The target is a eukaryotic K Homology domain-containing protein.

Target sequence: MSAEDNAQSSGQDVTGEVTQTFDRLTMNDRPVGPDGQPIPRTDEEYNESPLTLRAIVTSKEAGVIIGKGGQNVADLRDKTGVKAGVSKVVPGVHDRVLTVTGPLNAISRAYKIVAGALLEGAPQMGMGGVINANGTHPIRLLISHNQMGTIIGRQGLKIKQIQDVSGVRMVAQKEMLPQSTERIVEVQGTPDGIEKAVWEIGKCLIDDAERGYGTVLYNPTIKASGSVPLNNGVGMGGGNRSYNRTGHGADFSDAPPSYRRGPSDASSRPPPPTTNEDGEELQTQNISIPSDMVGCIIGRGGSKISEIRKSSGARISIAKAPHDESGERMFTITGSASSNEKALYLLYENLEAEKMRRSQGAQE

Starting binder, the first parent sequence: QSREYLKRFLIRFAEKNGYSYDVLDDDGDVDTSSSAYRIFHLVALIRRIIRQIENGGDDDDDEYSRMLRIMRRFQ

Computed backbone of the complex, before any changes:
């Protein structure tokens, strides 16, 4: 099935095409072990490729991390060699994003320094609960939904191993953040524990980099615009009541919100990765569409994409620019499997109509 | 043997996209009634039609077209 070595750009590379793609597959020359899996990397190999690891911080936390006149973040860069920055302040937006890029060992040290700074600044930030953590502080990492399984592991064994080695507590939040395919992994620990945890998490991300391709990054500035229009919907509540109670809870699914009304009591370990309160598993499907075809799917004034969102019930976000050199823009579709299926079908219908329109116009 | 080829493809697709064992039935065969199967079918259709639009025609040796032909045989 795999004639990989010759596929420089052709469609013979099928798997995963909705997201990344062939060029990563065709560059797959890592040695594999007897079981057909890549041989585990050494620590030095983990540090050879740059990684970017992002975290959500509050405005007060951002102030502590940046420091007066930017001194603290400049010192962070000097001490670790990473690229680091915090997103700009935008009125009405409460979340900011710390972005750290570099070798994994440097990223781990950077997050240790960040955690230490946040611990020292915690009294002034007035952080409820977090200040009572006995010398620990949470860091809220942004991790691709598709890579969460590797971090949690079968039966939660990987996340338990990471917690044991690092001494931190980790919680992988179930919900993806608005207009993104990222979820929060909260890592609460001492600065030394967070350094170890970030190292272990980063190894998982590097080993599973292919599942991170096509991730729609969380951008807190889009949250504000999305929330107003998204108040429609039927169900908004969804939308209506359930949602509009909100408080809205979700009952958005229905009844009294139960966002998790039920059963998710504790018998299990780490939270189930992706179920909504209705018991349906939420899934994310990424698919790349050439930029010149995106308009036919959006429609005039957004009319077609609005119809697709409404009819399917899925959340659909479209990357503003092509993700890579392919010229294709990523569509990220999130919802129950049946909602995603409806969304994909409607997408397909729009492309089929576009094909017909092009053939009529071109004639031959 | 086309059944095993499709099964391996669907398993890899499900792993890449976070679907767990939904693609197989209790006997370990492809579950053509599963949502993962239907979603994969739609993704393949979308990729094929994109290629048809870009190339002005169909490329029968493309892997999505091959999968679609195999899937048609299991209906």
């Amino acid at each position: 099935m795999s004639a990989e070595d010759n596929a420089q750009s052709s469609g013979q590379d099928v798997t995963g095409e909705v997201t990344q793609t062939f060029d990563r597959l065709t560059m797959n020359d890592r040695p594999v072990g007897p079981d057909g899996q890549p041989i585990p990397r050494t620590d030095e190999e983990y540090n050879e490729s740059p990684l970017t690891l992002r975290a959500i911080v509050t405005s007060k936390e951002a102030g502590v991390i940046i420091g007066k006149g930017g001194q603290n973040v400049a010192d962070l860069r000097d001490k670790t060699g990473v690229k680091a920055g915090v997103s700009k302040v935008v009125p009405g937006v409460h979340d900011r994003v710390l972005t750290v890029t570099g070798p994994l060992n440097a990223i781990s040290r950077a997050y240790k320094i960040v955690a230490g700074a946040l611990l020292e600044g915690a009294p002034q930030m007035g952080m409820g609960g977090v200040i009572n953590a006995n010398g620990t502080h949470p860091i809220r990492l942004l991790i691709s939904h598709n890579q969460m399984g590797t971090i949690i592991g079968r039966q939660g064994l990987k996340i338990k191993q990471i917690q044991d080695v690092s001494g931190v507590r980790m919680v992988a939040q179930k919900e993806m953040l608005p207009q993104s395919t990222e979820r929060i992994v909260e890592v609460q620990g001492t600065p030394d524990g967070i350094e170890k945890a970030v190292w272990e998490i980063g190894k998982c991300l590097i080993d599973d980099a292919e599942r991170g391709y096509g991730t729609v990054l969380y951008n807190p500035t889009i949250k504000a615009s999305g929330s107003v229009p998204l108040n429609n919907g039927v169900g908004m509540g969804g939308g209506n009541r359930s949602y509009n109670r909100t408080g809205h809870g979700a009952d958005f699914s229905d009844a009294p919100p139960s966002y998790r009304r039920g059963p998710s009591d504790a018998s299990s370990r780490p939270p189930p990765p992706t179920t909504n309160e209705d018991g349906e598993e939420l899934q994310t499907q990424n698919i790349s569409i050439p930029s010149d075809m995106v308009g036919c799917i959006i429609g005039r004034g957004g009319s077609k994409i609005s119809e697709i969102r409404k009819s399917s019930g899925a959340r659909i976000s479209i990357a503003k620019a092509p993700h890579d050199e392919s010229g294709e823009r990523m569509f990220t579709i999130t919802g129950s499997a049946s909602s995603n299926e409806k969304a994909l079908y409607l997408l397909y219908e729009n492309l089929e109509a576009e094909k017909m329109r092009r053939s009529q116009g071109a004639q031959e | 043997q086309s059944r095993e080829y499709l099964k391996r493809f669907l398993i890899r697709f499900a792993e890449k996209n976070g679907y767990s064992y939904d693609v197989l039935d209790d006997d370990g065969d492809v579950d053509t009634s599963s949502s993962a199967y239907r979603i994969f079918h739609l993704v393949a259709l979308i990729r094929r039609i994109i290629r048809q639009i870009e190339n002005g025609g169909d490329d029968d040796d493309d892997e999505y077209s091959r999968m679609l032909r195999i899937m048609r045989r299991f209906q």

Every structure and binding outcome here is a prediction from a modeled interface, not a measurement.

## Position 53

Does glutamate in place of the binder's Ile53, which rests against target Met293, Lys355 and Arg358, confer improved recognition?

No, predicted recognition worsens. Glu53 only grazes Lys355 and Arg358, and binder Ile50 also loses Met293. Nonpolar packing seems more useful here than a complementary charge.

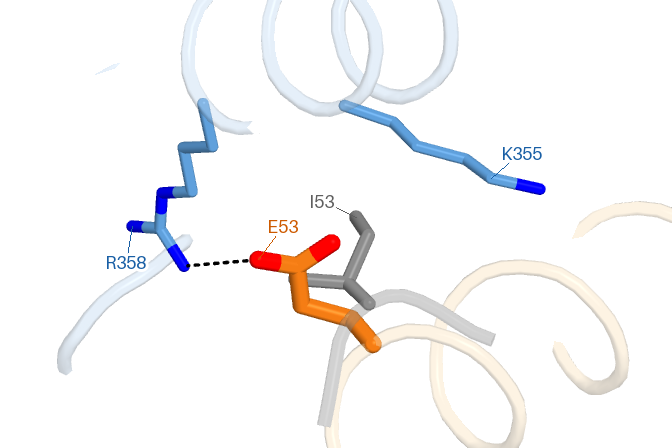
Glutamate in place of Ile53, with the old side chain gray, the new one orange and target Lys355 and Arg358 blue. In every panel, a dashed line is a polar contact in that particular model; the text follows the consensus of the predictions, so the two can differ.

## Positions 9, 46 and 50

Binder Phe9 has no steady contact, while Ile46 meets target Ile287, Leu344 and Tyr348, and Ile50 meets Ile289, Pro290, Met293 and Leu351. Would histidine in place of Phe9, glutamine in place of Ile46 and tryptophan in place of Ile50 be worth keeping?

No, predicted binding declines sharply. The mutant cannot be placed reliably on the target. A polar amide and a bulky ring may both fit this hydrophobic patch poorly, though their effects cannot be separated.

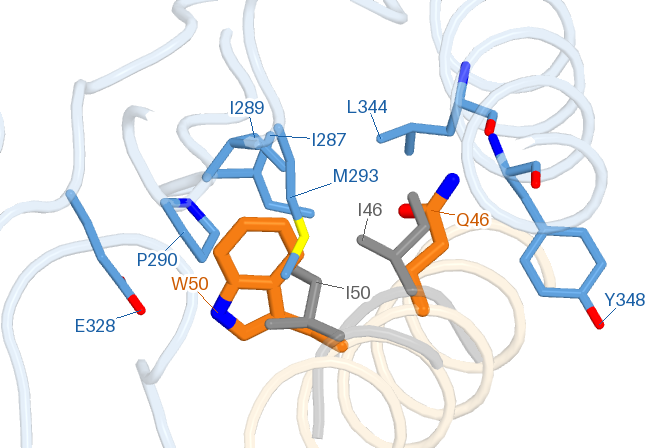
Glutamine and tryptophan in place of Ile46 and Ile50, overlaid on the parent's pose near target Ile287, Met293 and Tyr348.

## Positions 39 and 63

Are tyrosine in place of binder Ile39, which touches target Ala337, Glu341 and Leu344, and methionine in place of Glu63, which lacks steady contacts, expected to increase affinity?

No; a large decrease is expected. No dependable binding arrangement emerges. Tyrosine may be too large for the isoleucine's space, although methionine could contribute.

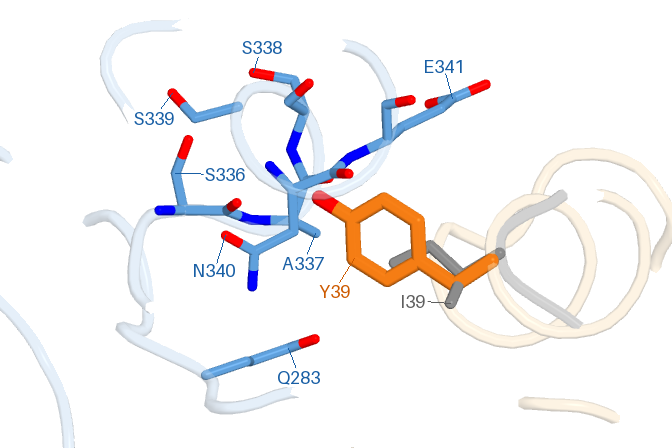
Tyrosine in place of Ile39, overlaid on the parent's pose near target Ala337, Asn340 and Glu341.

## Positions 16, 31 and 49

Binder Ile49 lies against target Tyr348, Leu351, Glu352 and Lys355; Lys16 and Asp31 have no lasting contacts. Do arginine in place of Lys16, asparagine in place of Asp31 and threonine in place of Ile49 improve recognition?

Yes, predicted recognition improves, and all three enter the parent sequence. Thr49 gives up Tyr348 but keeps the other contacts and hydrogen-bonds to Glu352. Its hydroxyl plausibly suits this partly charged edge, although Arg16 and Asn31, still out of contact, may share the credit.

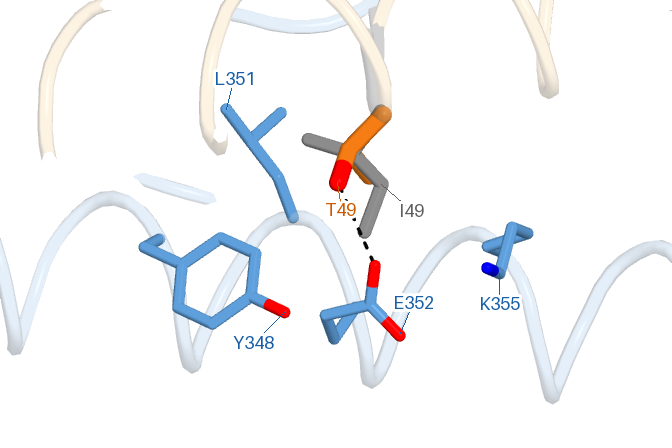
Threonine in place of Ile49, with target Tyr348, Leu351, Glu352 and Lys355.

## Positions 46 and 50

Binder Ile46 and Ile50 cover the target's hydrophobic patch, including Ile287, Ile289 and Leu344. If methionine in place of Ile46 and leucine in place of Ile50 were adopted, would they be worth keeping?

No, modeled binding declines. The binder sits differently: Met46 trades Leu344 for Leu347 and Leu351, and Leu50 loses Ile289. Shape apparently matters as well as hydrophobicity.

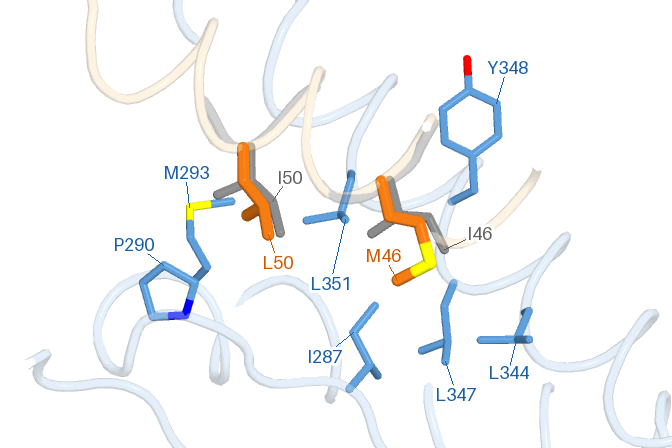
Methionine and leucine in place of Ile46 and Ile50, near target Ile287, Met293, Tyr348 and Leu351.

## Positions 19 and 53

Binder Tyr19 touches target Gln283 and hydrogen-bonds to Gln285, while Ile53 meets Met293, Lys355 and Arg358. Are phenylalanine in place of Tyr19 and glutamine in place of Ile53 expected to increase affinity?

No; a steep drop is expected. In a changed pose, Gln53 keeps those partners but Phe19 loses both of its own. The missing hydroxyl is a plausible cause, though glutamine's polarity may also hurt.

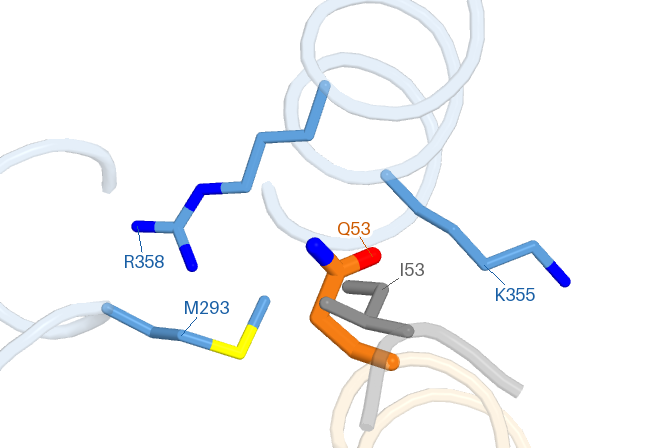
Glutamine in place of Ile53, with target Met293, Lys355 and Arg358.

## Positions 35 and 46

Binder Ser35 brushes target Gln283, Ala337 and Glu341, and Ile46 sits against Ile287, Leu344 and Tyr348. Do glutamate in place of Ser35 and tryptophan in place of Ile46 improve recognition?

No, predicted recognition worsens. Glu35 rests on Ala337, while Trp46 reaches further residues, including Ile289, Ile297 and the Ser288 backbone, but loses Leu344. The ring may displace the helix, or Glu35 may be repelled by target Glu341.

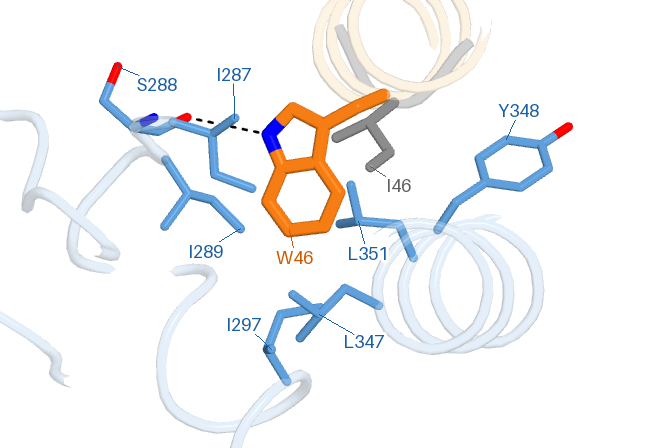
Tryptophan in place of Ile46, with target Ile287, Ser288, Ile289, Ile297 and Tyr348.

## Positions 13, 45 and 72

Binder Phe13 grazes target Gln285, Leu45 leans on Tyr348, and Arg72 has no steady partner. Would tryptophan in place of Phe13, isoleucine in place of Leu45 and aspartate in place of Arg72 be worth keeping?

Not especially; predicted binding barely changes, and the parent sequence stays. The pose differs, but all three positions keep their previous contacts or lack of them, which may explain the tolerance.

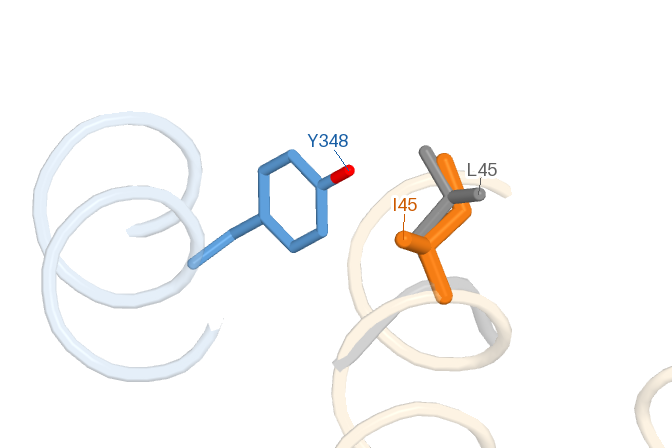
Isoleucine in place of Leu45, beside target Tyr348.

## Positions 47, 69 and 75

Binder Arg47 hydrogen-bonds to the target's Ser288 backbone and forms a salt bridge with Glu328; Arg69 and Gln75 lack stable contacts. Are alanine in place of Arg47, methionine in place of Arg69 and phenylalanine in place of Gln75 expected to increase affinity?

No; a decrease is expected. The pose changes, and none of the new residues engages the target. Alanine's inability to reach Ser288 is a likely contributor.

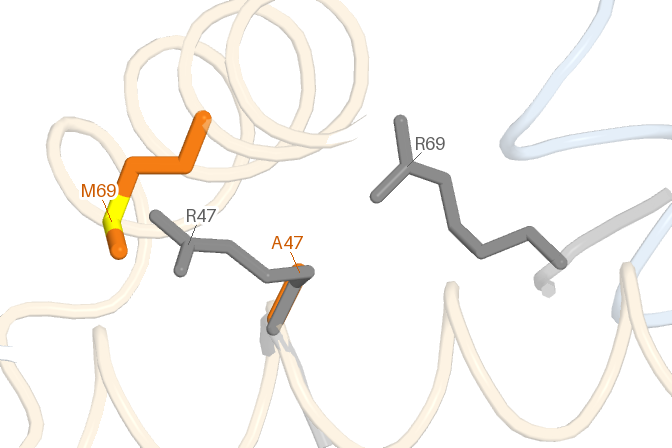
Alanine and methionine in place of Arg47 and Arg69, with no target residue close enough to draw.

## Positions 44 and 63

Do leucine in place of binder Ala44 and proline in place of Glu63, neither of which steadily touches the target, confer improved recognition?

Yes, modeled recognition improves, and both join the parent sequence. The pose shifts, but neither new residue gains a lasting partner, so contacts do not explain the gain.

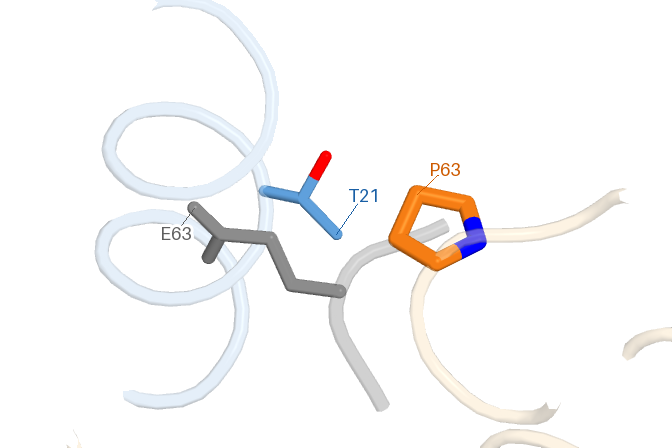
Proline in place of Glu63, near target Thr21.

## Positions 17, 44 and 47

Binder Asn17 hydrogen-bonds to target Gln285, Leu44 has no steady contact, and Arg47 holds Ser288 and Glu328. Would lysine in place of Asn17, phenylalanine in place of Leu44 and leucine in place of Arg47 be worth keeping?

No, predicted binding declines. Lys17 only skims target Glu17 and Asn286, while Phe44 and Leu47 meet target Val18 and Thr15. This new packing probably cannot replace the lost hydrogen bonds.

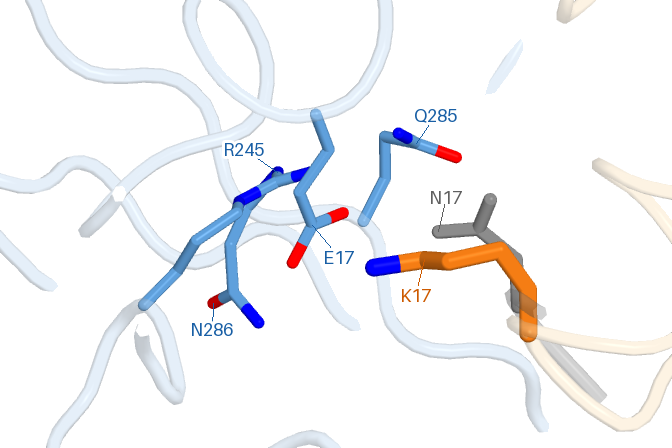
Lysine in place of Asn17, with target Glu17, Arg245, Gln285 and Asn286.

## Positions 47 and 69

Are tyrosine in place of binder Arg47, the partner of target Ser288 and Glu328, and leucine in place of the noncontacting Arg69 expected to increase affinity?

No; essentially no change is expected, and neither is kept. Tyr47 loses the salt bridge but preserves the Ser288 backbone bond and lies against target Leu25 and Ile287. That hydrogen bond may matter more than the charge.

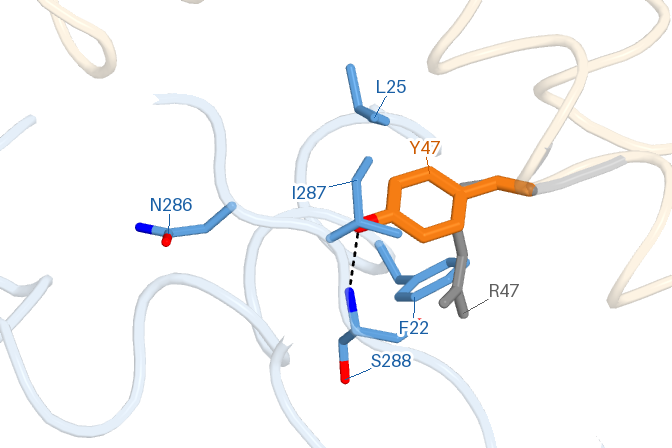
Tyrosine in place of Arg47, with target Leu25, Ile287 and Ser288.

## Position 9

Does alanine in place of Phe9, a first-helix binder residue without steady target contact, confer improved recognition?

Yes, predicted recognition improves, and Ala9 enters the parent sequence. It touches target Ile39, while binder Tyr5 now rests on target Pro31 and hydrogen-bonds to the backbones of Pro31 and Ile39. Removing the ring probably lets this target loop approach the helix.

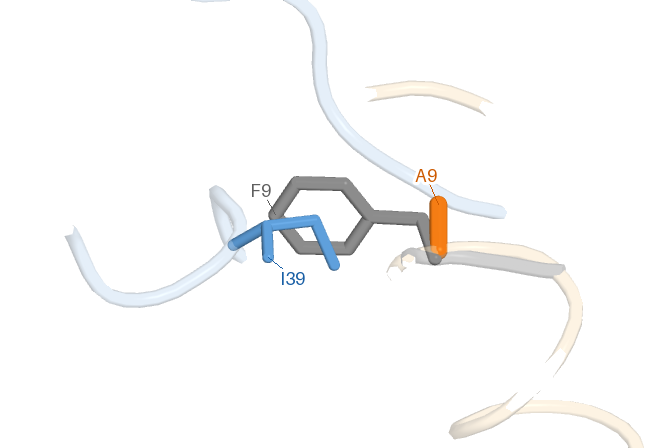
Alanine in place of Phe9, beside target Ile39.

## Position 12

Binder Arg12 forms a salt bridge with target Asp35, hydrogen-bonds to the Gln37 and Pro38 backbones and touches Ile39. Would leucine in place of Arg12 be worth keeping?

Not especially; modeled binding barely changes, so arginine stays. Leu12 meets target Val18 and Phe22 instead, and binder Tyr5 loses its loop bonds. Hydrophobic packing may offset the polar losses.

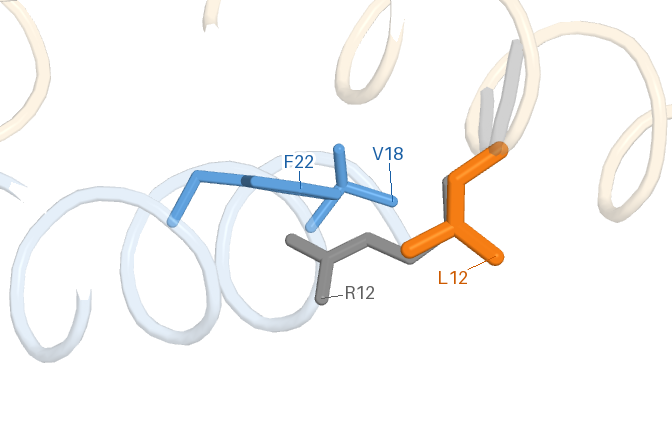
Leucine in place of Arg12, with target Val18 and Phe22.

## Position 5

Is threonine in place of binder Tyr5, which touches target Pro31 and Ile39 and hydrogen-bonds to their backbones, expected to increase affinity?

No; little change is expected, and tyrosine remains. Thr5 retains only the packing against target Ile39, which binder Met67 now also reaches. The tyrosine's hydrogen bonds appear dispensable.

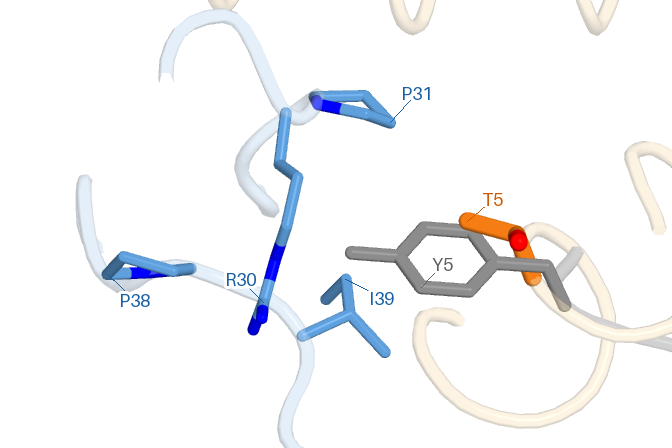
Threonine in place of Tyr5, with target Arg30, Pro31, Pro38 and Ile39.

## Position 62

Does serine in place of Asp62, a binder loop residue with no lasting target contact, improve recognition?

No; predicted recognition is essentially unaffected, and the mutation is dropped. Ser62 also has no partner, so the charge here probably matters little.

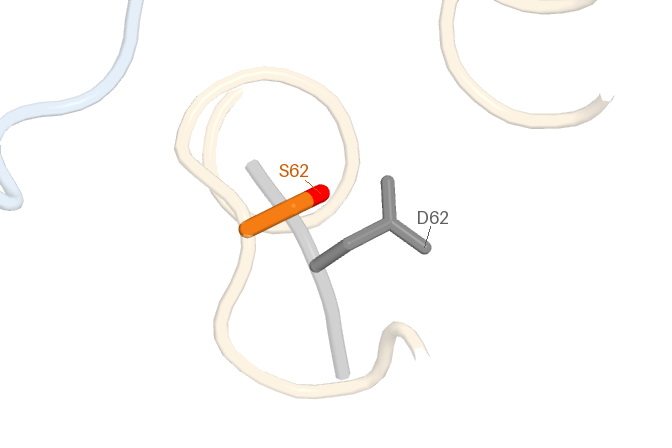
Serine in place of Asp62, with no target residue close enough to draw.

## Position 41

Would arginine in place of His41, which lies on the binder's second helix without steadily touching the target, be worth keeping?

Not especially; predicted binding barely changes, and histidine stays. Arg41 finds no steady partner either, presumably leaving the interface as it was.

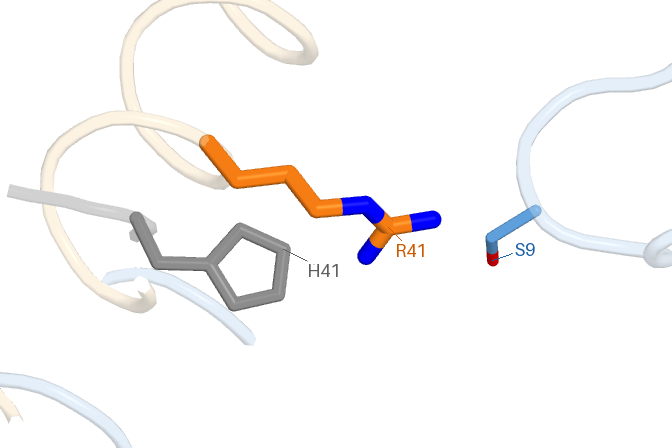
Arginine in place of His41, near target Ser9.

## What does this target want from a binder?

The best design carries Ala9, Arg16, Asn31, Leu44, Thr49 and Pro63, and is predicted to bind far better than the starting binder.

Final sequence: QSREYLKRALIRFAERNGYSYDVLDDDGDVNTSSSAYRIFHLVLLIRRTIRQIENGGDDDDDPYSRMLRIMRRFQ

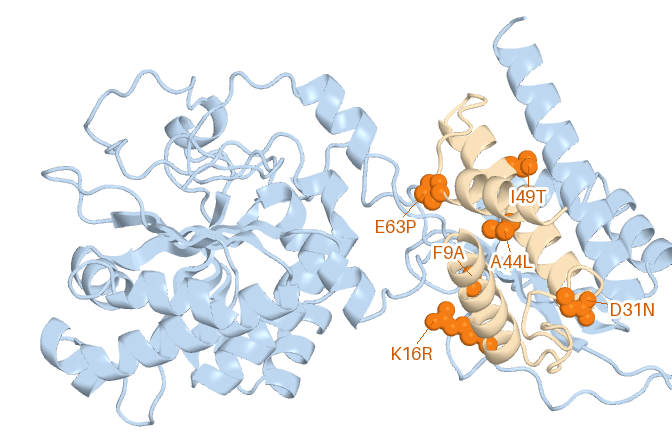
The final complex, with the target pale blue, the binder pale orange and side chains that differ from the start as orange spheres.

The predictions favor a second helix with branched hydrophobic residues, binder Ile39, Leu42, Val43, Ile46, Ile50 and Ile53, covering target Ile287, Met293, Leu344, Tyr348 and Leu351. Around that core they favor hydrogen bonds: binder Asn17 and Tyr19 to target Gln285, arginine or tyrosine at 47 to the Ser288 backbone, and Thr49 to Glu352.

They also favor a small residue at binder position 9, beside the target loop from Pro31 to Ile39. In the final model, binder Arg16, Leu44 and Pro63 reach this loop too, though the side chains at 5 and 12 seem replaceable.

The predictions discourage glutamate at 53 and, on evidence from combined mutations only, bulky rings at 39, 46 and 50, glutamine at 46 or 53, even modest reshaping of Ile46 and Ile50, and removal of the hydrogen bonds at 17, 19 and 47.